The target is a type II toxin-antitoxin mRNA interferase toxin of the RelE/StbE family, from the Parcubacteria group; the sequence used may be just one domain of the protein. The site is mainly a helix and its flanking loops, a surface that mixes charged and hydrophobic side chains.

Target sequence: MRFRTHPVFDKEYAKLRAGEKMRFKIRRELFLKEPFHPLLHTHPLQGKYDGYWSINVGGNLRALYKYETSDSIVFSKIGTHHELFGS

Starting design, an 83-residue minibinder: QFFFFNKFGGMSKKEMIRRLKEFIKALKDLAKAPRRFERKIKSGKGGSAEYIEKELAEIRELQEELQAALDYAKAMLRKLKKQ

Backbone model:
């Protein structure tokens, strides 16, 4: 599994605390090896994010991605559940 | 819902053991960075007590989650080896 990050993701990621950045890096490495590991709660999204997938990064933090090919993805957004989906 | 080996139909026991060992090694390696970060936060200057406490709580939660995943993977490995 290969990955890229979208510029929107990069902006949102840059605002995270150091601990949150560490949590994402750990979950990203776990995802690349086991995309459906239980810790990730990997699932497809509907509605406004149709065609995207979500993984849990810990606490309320989520990372959204989409596939470019069967073996490559783009991390597209990262933020709290509230920031991504509303209250 | 742990689907760790769900897509490996036809995989030999020997191959499942090999992949599980590789995964266990990866989890151990992943656990190194949170430990280094925790030491850095405890020894570093700056940030409010609230900031430091919040960062430590989040890192400790991550360490607990990694340890649980590691324990589960080791238990699976033991079961596979006994067959």
């Amino acid at each position: 599994m290969r990955f890229r990050t979208h510029p929107v993701f990069d902006k949102e990621y840059a605002k995270l605390r150091a601990g949150e950045k560490m949590r994402f890096k750990i979950r990203r490495e776990l995802f690349l090896k086991e995309p459906f590991h239980p810790l990730l709660h990997t699932h497809p999204l509907q509605g406004k994010y149709d065609g995207y997938w979500s993984i849990n990064v810990g606490g309320n933090l989520r990372a959204l991605y989409k596939y470019e090919t069967s073996d490559s993805i783009v991390f597209s957004k990262i933020g709290t559940h509230h920031e991504l989906f509303g209250s | 819902q742990f689907f760790f080996f769900n897509k490996f139909g036809g995989m030999s026991k020997k191959e499942m053991i090999r992949r599980l060992k590789e995964f266990i090694k990866a989890l151990k390696d992943l656990a190194k960075a949170p430990r280094r970060f925790e030491r850095k936060i405890k020894s570093g200057k700056g940030g409010s007590a609230e900031y430091i406490e919040k960062e430590l709580a989040e890192i400790r939660e991550l360490q607990e989650e990694l340890q649980a995943a590691l324990d589960y993977a080791k238990a699976m490995l033991r079961k596979l080896k006994k067959q």

All structures here, and all effects on binding, come from computational prediction and have not been measured in a laboratory.

In the starting model, the binder's first helix lays Phe23, Leu30, Pro34 and Phe37 along a stretch of target that includes Met22, Ile26 and Leu30. Its second helix faces the target's Arg17, Arg23 and Arg27. Each candidate mutates the working design, the best so far, and is compared with it.

The first candidate, P34A, scores below the starting design. The binder's Pro34, in the first helix, rests against target Ile26, and with alanine there the complex cannot be modelled reliably. The proline ring may supply a fit, or a local helix shape, that a methyl group does not.

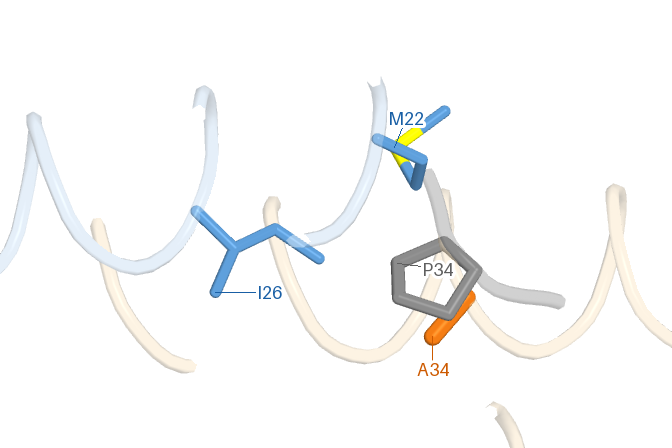
P34A is shown near target Met22 and Ile26, with the old side chain in gray, the new one in orange and target residues in blue. In every panel, a dashed line is a polar contact in that particular model; the text goes by what most predictions agree on, which may be fewer bonds.

L62E brings a large predicted gain. Leu62, in the binder's second helix, packs against target Arg23 and Ile26. Glutamate keeps that packing and adds salt bridges to Arg23 and Arg27, while binder Leu30, Ala33 and Glu61 pick up contacts too. The position seems to suit a side chain with a nonpolar stem and an acidic tip. This becomes the working design.

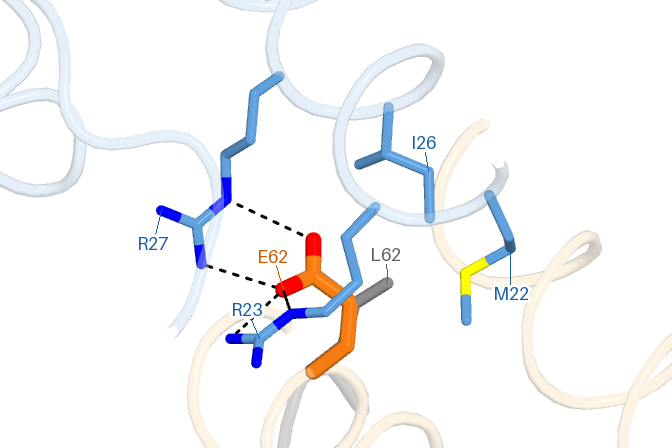
L62E is shown with target Met22, Arg23, Ile26 and Arg27.

With E58Q, predicted affinity decreases sharply. Glu58, a helical turn earlier, forms salt bridges with target Arg17 and Arg23, and the glutamine variant has no dependable binding geometry. Because the two side chains are nearly the same size, the lost charge is the likely cause.

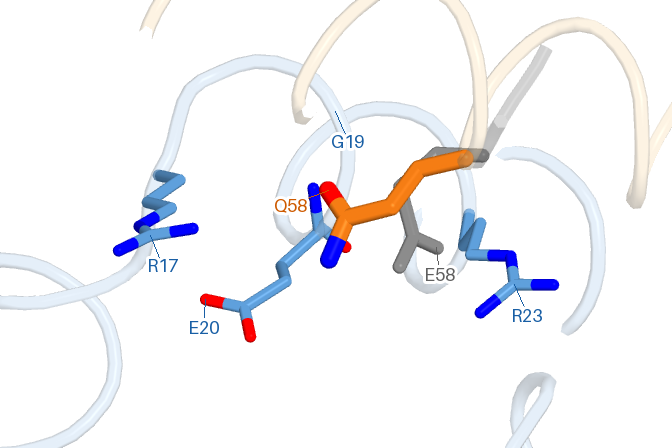
E58Q is shown among target Arg17, Gly19, Glu20 and Arg23.

I59E ranks much lower. The binder's Ile59 only grazes target Met22, yet the model cannot place the variant with confidence. So light a contact does not explain the result; possibly a charge here disturbs the binder's own packing.

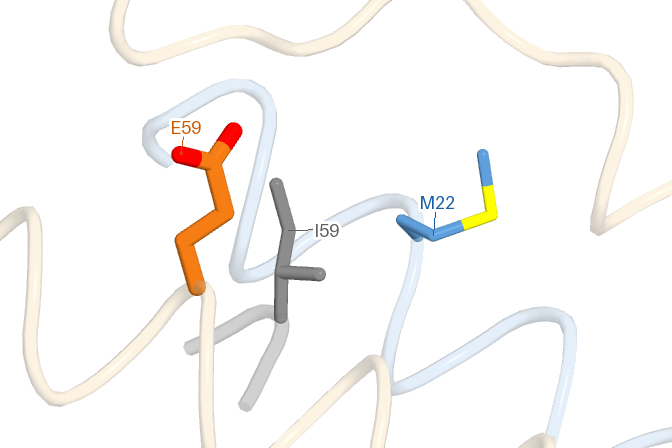
I59E is shown beside target Met22.

Y51F leaves predicted affinity essentially unchanged. Either ring lies against target Arg17 from the binder's second helix, so the hydroxyl appears dispensable. The working design keeps tyrosine.

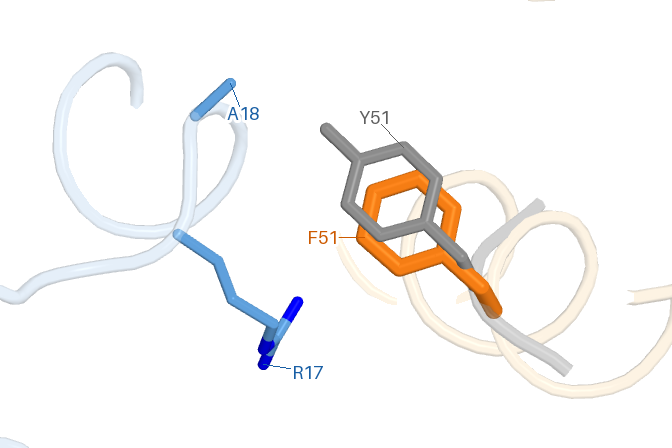
Y51F is shown with target Arg17 and Ala18.

E65D is predicted to strengthen binding. Like the glutamate it replaces in the second helix, aspartate pairs with target Arg23 and Arg27 and touches Leu39. Elsewhere, binder Glu55 and Glu61 lose some packing, so the contacts offer no clear reason for the gain, though a shorter acid may give up less flexibility on binding. E65D joins L62E in the working design.

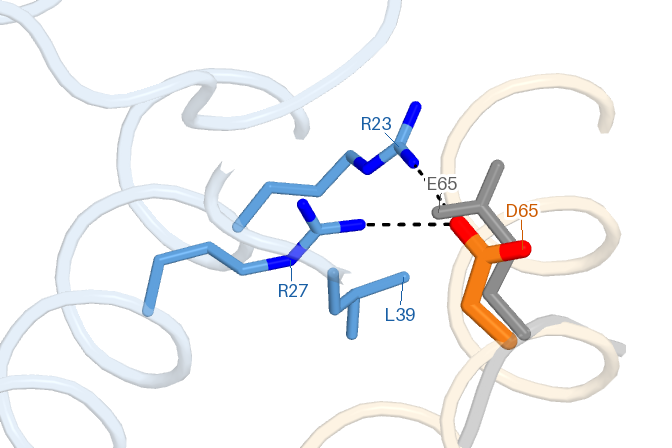
E65D is shown with target Arg23, Arg27 and Leu39.

F3Y ranks level with the working design. Phe3, in the binder's N-terminal loop, leans on target Glu34. Tyrosine retains that contact, also reaches Pro35, and comes with a backbone hydrogen bond to Glu34. These additions bring no evident benefit, and the mutation is left out.

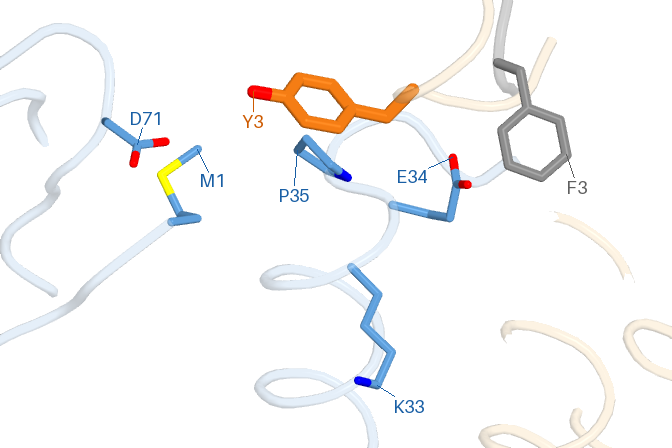
F3Y is shown with the old binder laid onto the new pose, near target Lys33, Glu34 and Pro35.

K54R makes little predicted difference. Both side chains pack against target Arg17 from the second helix, and arginine also puts its positive charge close to that residue. Any repulsion seems small or offset, and lysine stays.

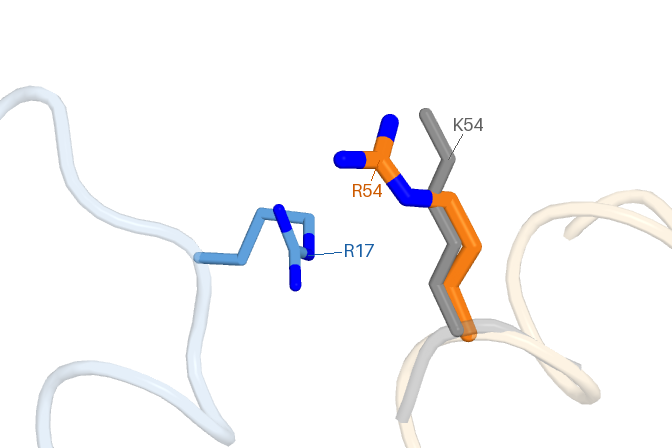
K54R is shown next to target Arg17.

For F2L, the ranking is again about the same. The binder's Phe2 just brushes target His37, and leucine makes no lasting contact, which suggests that this end of the loop contributes little. The working design is unchanged.

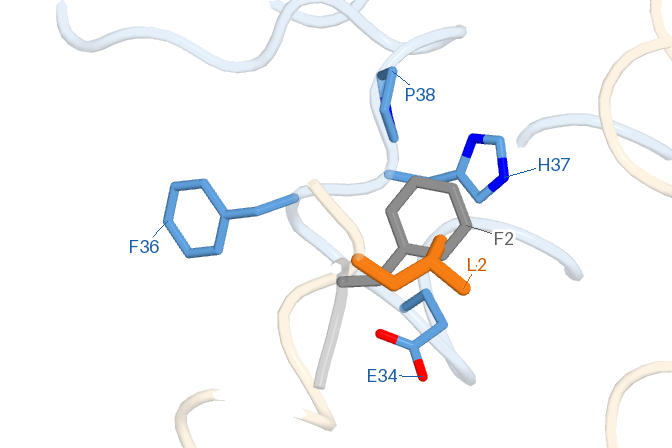
F2L is shown near target Glu34, Phe36, His37 and Pro38.

E62Y scores far below the working design. The binder's Glu62 packs on target Ile26 while pairing with Arg23 and Arg27, and no convincing complex emerges with tyrosine. A neutral ring cannot form those salt bridges and may also be too bulky for the space.

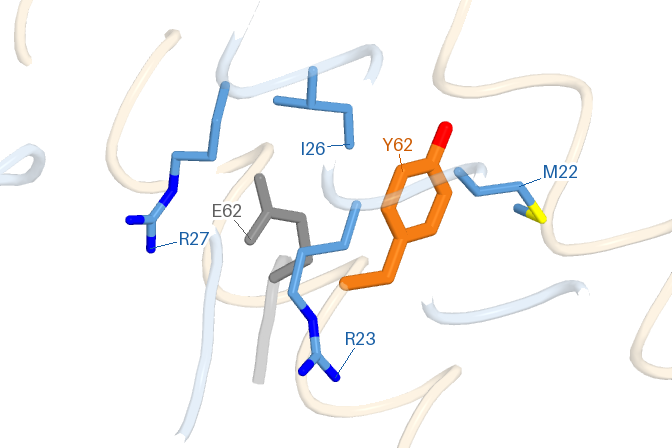
E62Y is shown with target Met22, Arg23, Ile26 and Arg27.

F2L/I59K produces a large predicted loss. The original residues make only glancing contact, with target His37 and Met22 respectively, and the variant's placement is uncertain. Since F2L alone is neutral, I59K is the probable cause. Both charges tried at binder position 59 fare badly, consistent with a need for a hydrophobic side chain.

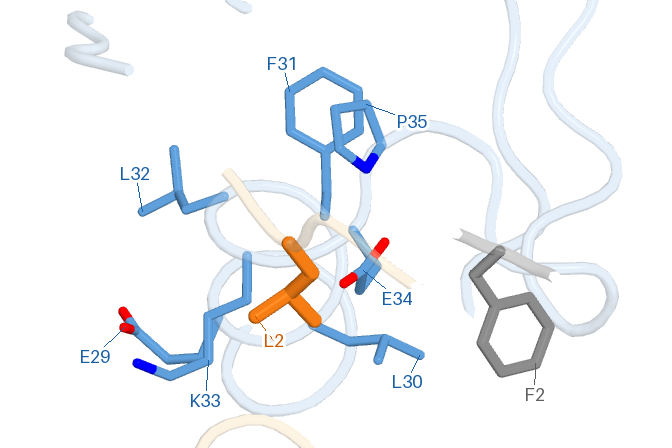
F2L is shown with the variant laid onto the earlier design's pose, near target residues Glu29 to Pro35.

E58K/E62D is predicted to weaken binding greatly. The binder's Glu58 and Glu62 between them engage target Arg17, Arg23 and Arg27, and the double mutant settles into no trustworthy arrangement. Lysine would face like charges, and aspartate has less reach than glutamate, but this candidate cannot separate the two effects.

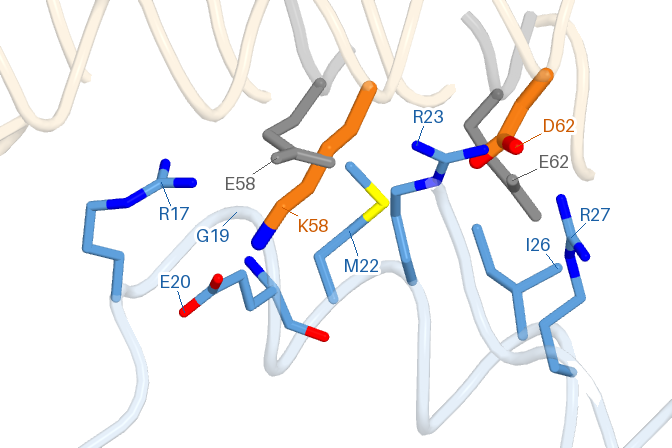
E58K/E62D is shown with the variant laid onto the earlier design's pose, near target Arg17, Arg23, Ile26 and Arg27.

F23L/E62D also ranks far lower. In the first helix, Phe23 spans target Leu30, Glu34 and His37, whereas leucine reaches only His37. The binder's Asp62 keeps the salt bridges to Arg23 and Arg27 but lets go of Ile26, and its Asp65 no longer pairs with Arg23. Both mutations shrink a side chain and shed packing, so either or both could be responsible.

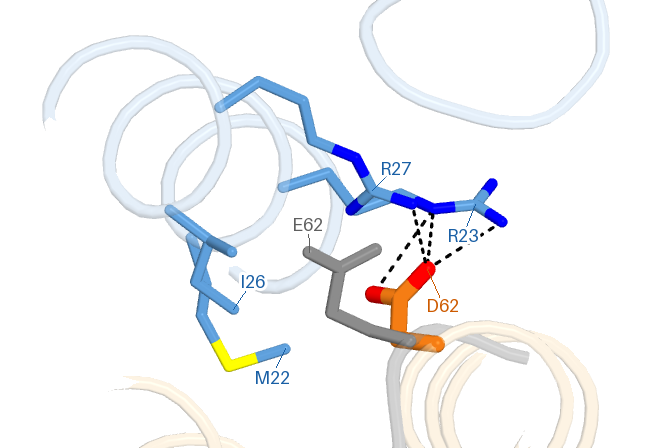
E62D is shown with target Met22, Arg23, Ile26 and Arg27.

F3N has no appreciable effect on predicted affinity. Asparagine gives up the contact between binder Phe3 and target Glu34. Together with F3Y, this marks the position as tolerant, and phenylalanine remains.

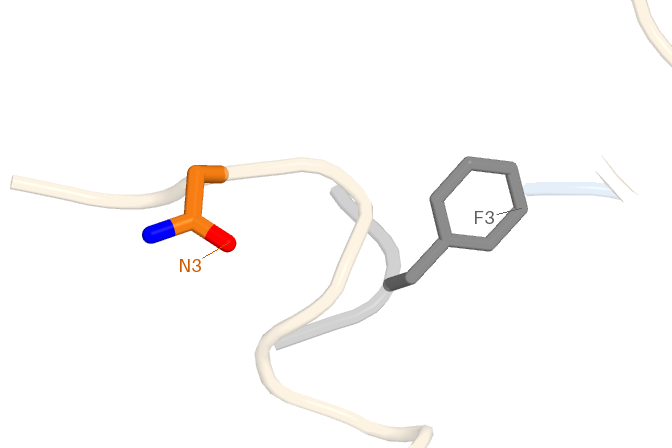
F3N is shown with the old binder laid onto the new pose and no target residue close enough to draw.

With R19Y/E58D, predicted affinity increases. Arg19, in the binder's first helix, has no persistent target contact, while tyrosine hydrogen-bonds to Glu34. Asp58 preserves the salt bridges to target Arg17 and Arg23 and is no longer close to the like charge of Glu20. Binder Phe5 now packs on Glu34, Lys7 hydrogen-bonds to the backbone of Lys33, and Glu55 regains its packing on Arg17, although Ala33 loses touch with Ile26. Either mutation could account for the gain, and both enter the working design.

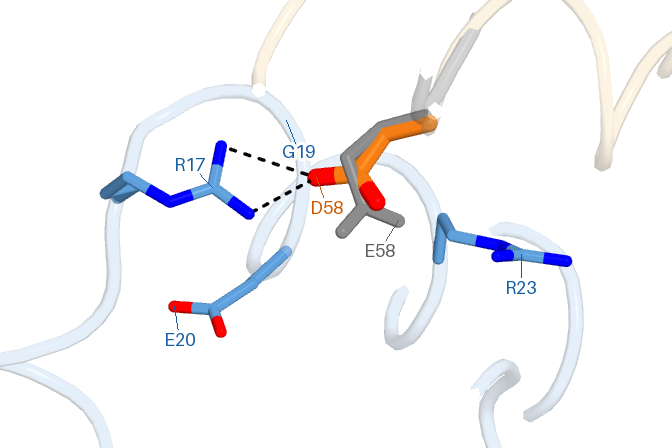
E58D is shown among target Arg17, Gly19, Glu20 and Arg23.

S12T scores on a par with the working design. Neither serine nor threonine at this binder loop position engages the target steadily. The contact between binder Phe5 and target Glu34 disappears at no apparent cost, and serine is retained.

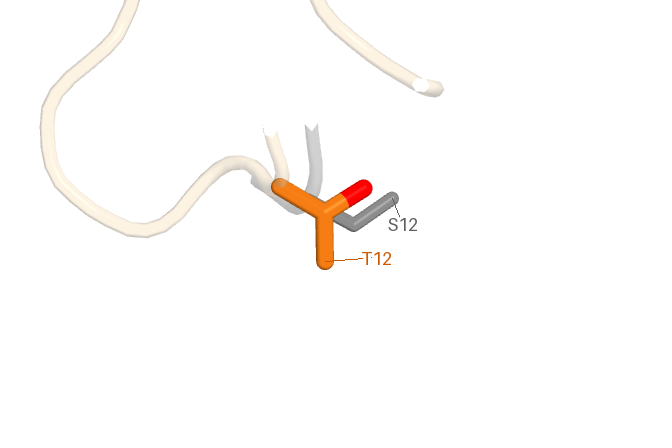
S12T is shown with no target residue close enough to draw.

Y19F/E55D gives a predicted loss. Without its hydroxyl, binder residue 19 cannot hydrogen-bond to target Glu34. In the second helix, Asp55 keeps the salt bridge to Arg17 and the hydrogen bond to the Gly19 backbone, but its packing shifts from Arg17 to Ala18 and Gly19. Binder Lys7 and Pro34 also lose contacts, while Leu30 and Ala33 gain some. The missing hydroxyl is a plausible cause, but neither mutation is tested alone.

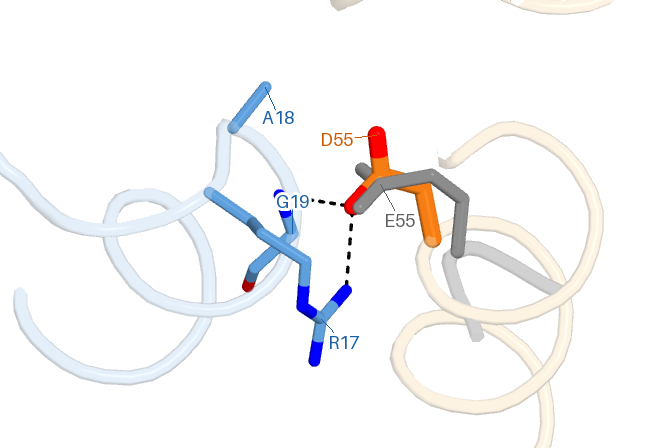
E55D is shown with target Arg17, Ala18 and Gly19.

A69L ranks far below the working design. Ala69, further along the second helix, lightly touches target His37 and Leu39. Leucine packs on His37, but the hydrogen bond from binder Lys7 to the target's Lys33 backbone is lost. These changes hardly explain so large a drop; the bigger side chain may crowd the interface.

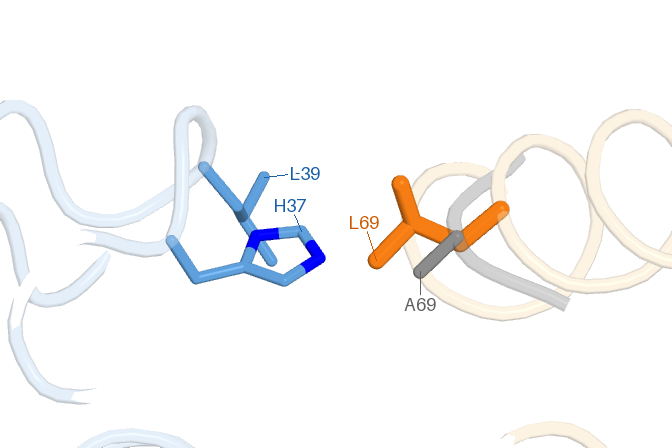
A69L is shown with target His37 and Leu39.

The best design overall carries R19Y/E58D/L62E/E65D. It ranks far higher than the starting design, and its interface is predicted with confidence.

Final design: QFFFFNKFGGMSKKEMIRYLKEFIKALKDLAKAPRRFERKIKSGKGGSAEYIEKELADIREEQEDLQAALDYAKAMLRKLKKQ

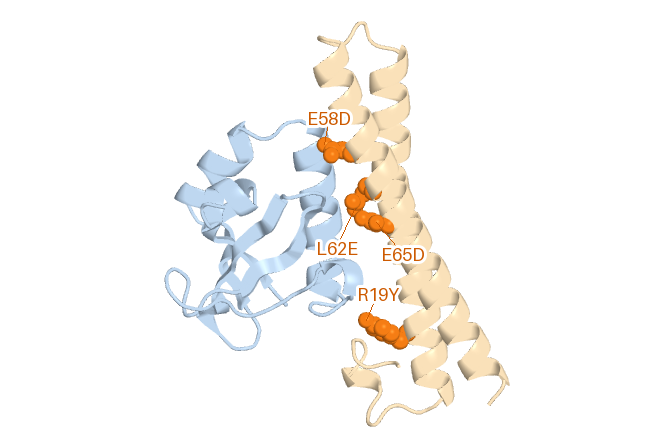
The final complex is shown with the target in pale blue, the binder in pale orange and the side chains that differ from the start as orange spheres.

Against this target, the predictions favor above all a row of acids facing Arg17, Arg23 and Arg27, supplied here by binder Glu55, Asp58, Glu61, Glu62 and Asp65. Position 58 appears to need a negative charge, with either acid workable, and position 65 does better with aspartate. Position 62 does best with glutamate, which reaches the arginines while still packing on target Ile26.

Alongside the acids, the predictions favor keeping the first helix's hydrophobic face, where Phe23, Leu30, Pro34 and Phe37 cover the target from Ala18 to His37. Of these, only Pro34 is tested alone. Tyr19 offers a hydrogen bond to target Glu34 that may help, though its contribution is never isolated. Binder positions 2, 3, 12, 51 and 54 tolerate the substitutions tried.

The predictions argue against removing the charge at binder position 58, placing an aromatic ring at 62, or replacing Pro34 with alanine. They also disfavor a charge at 59 and a bulky residue at 69, two positions that are sensitive despite having little contact with the target.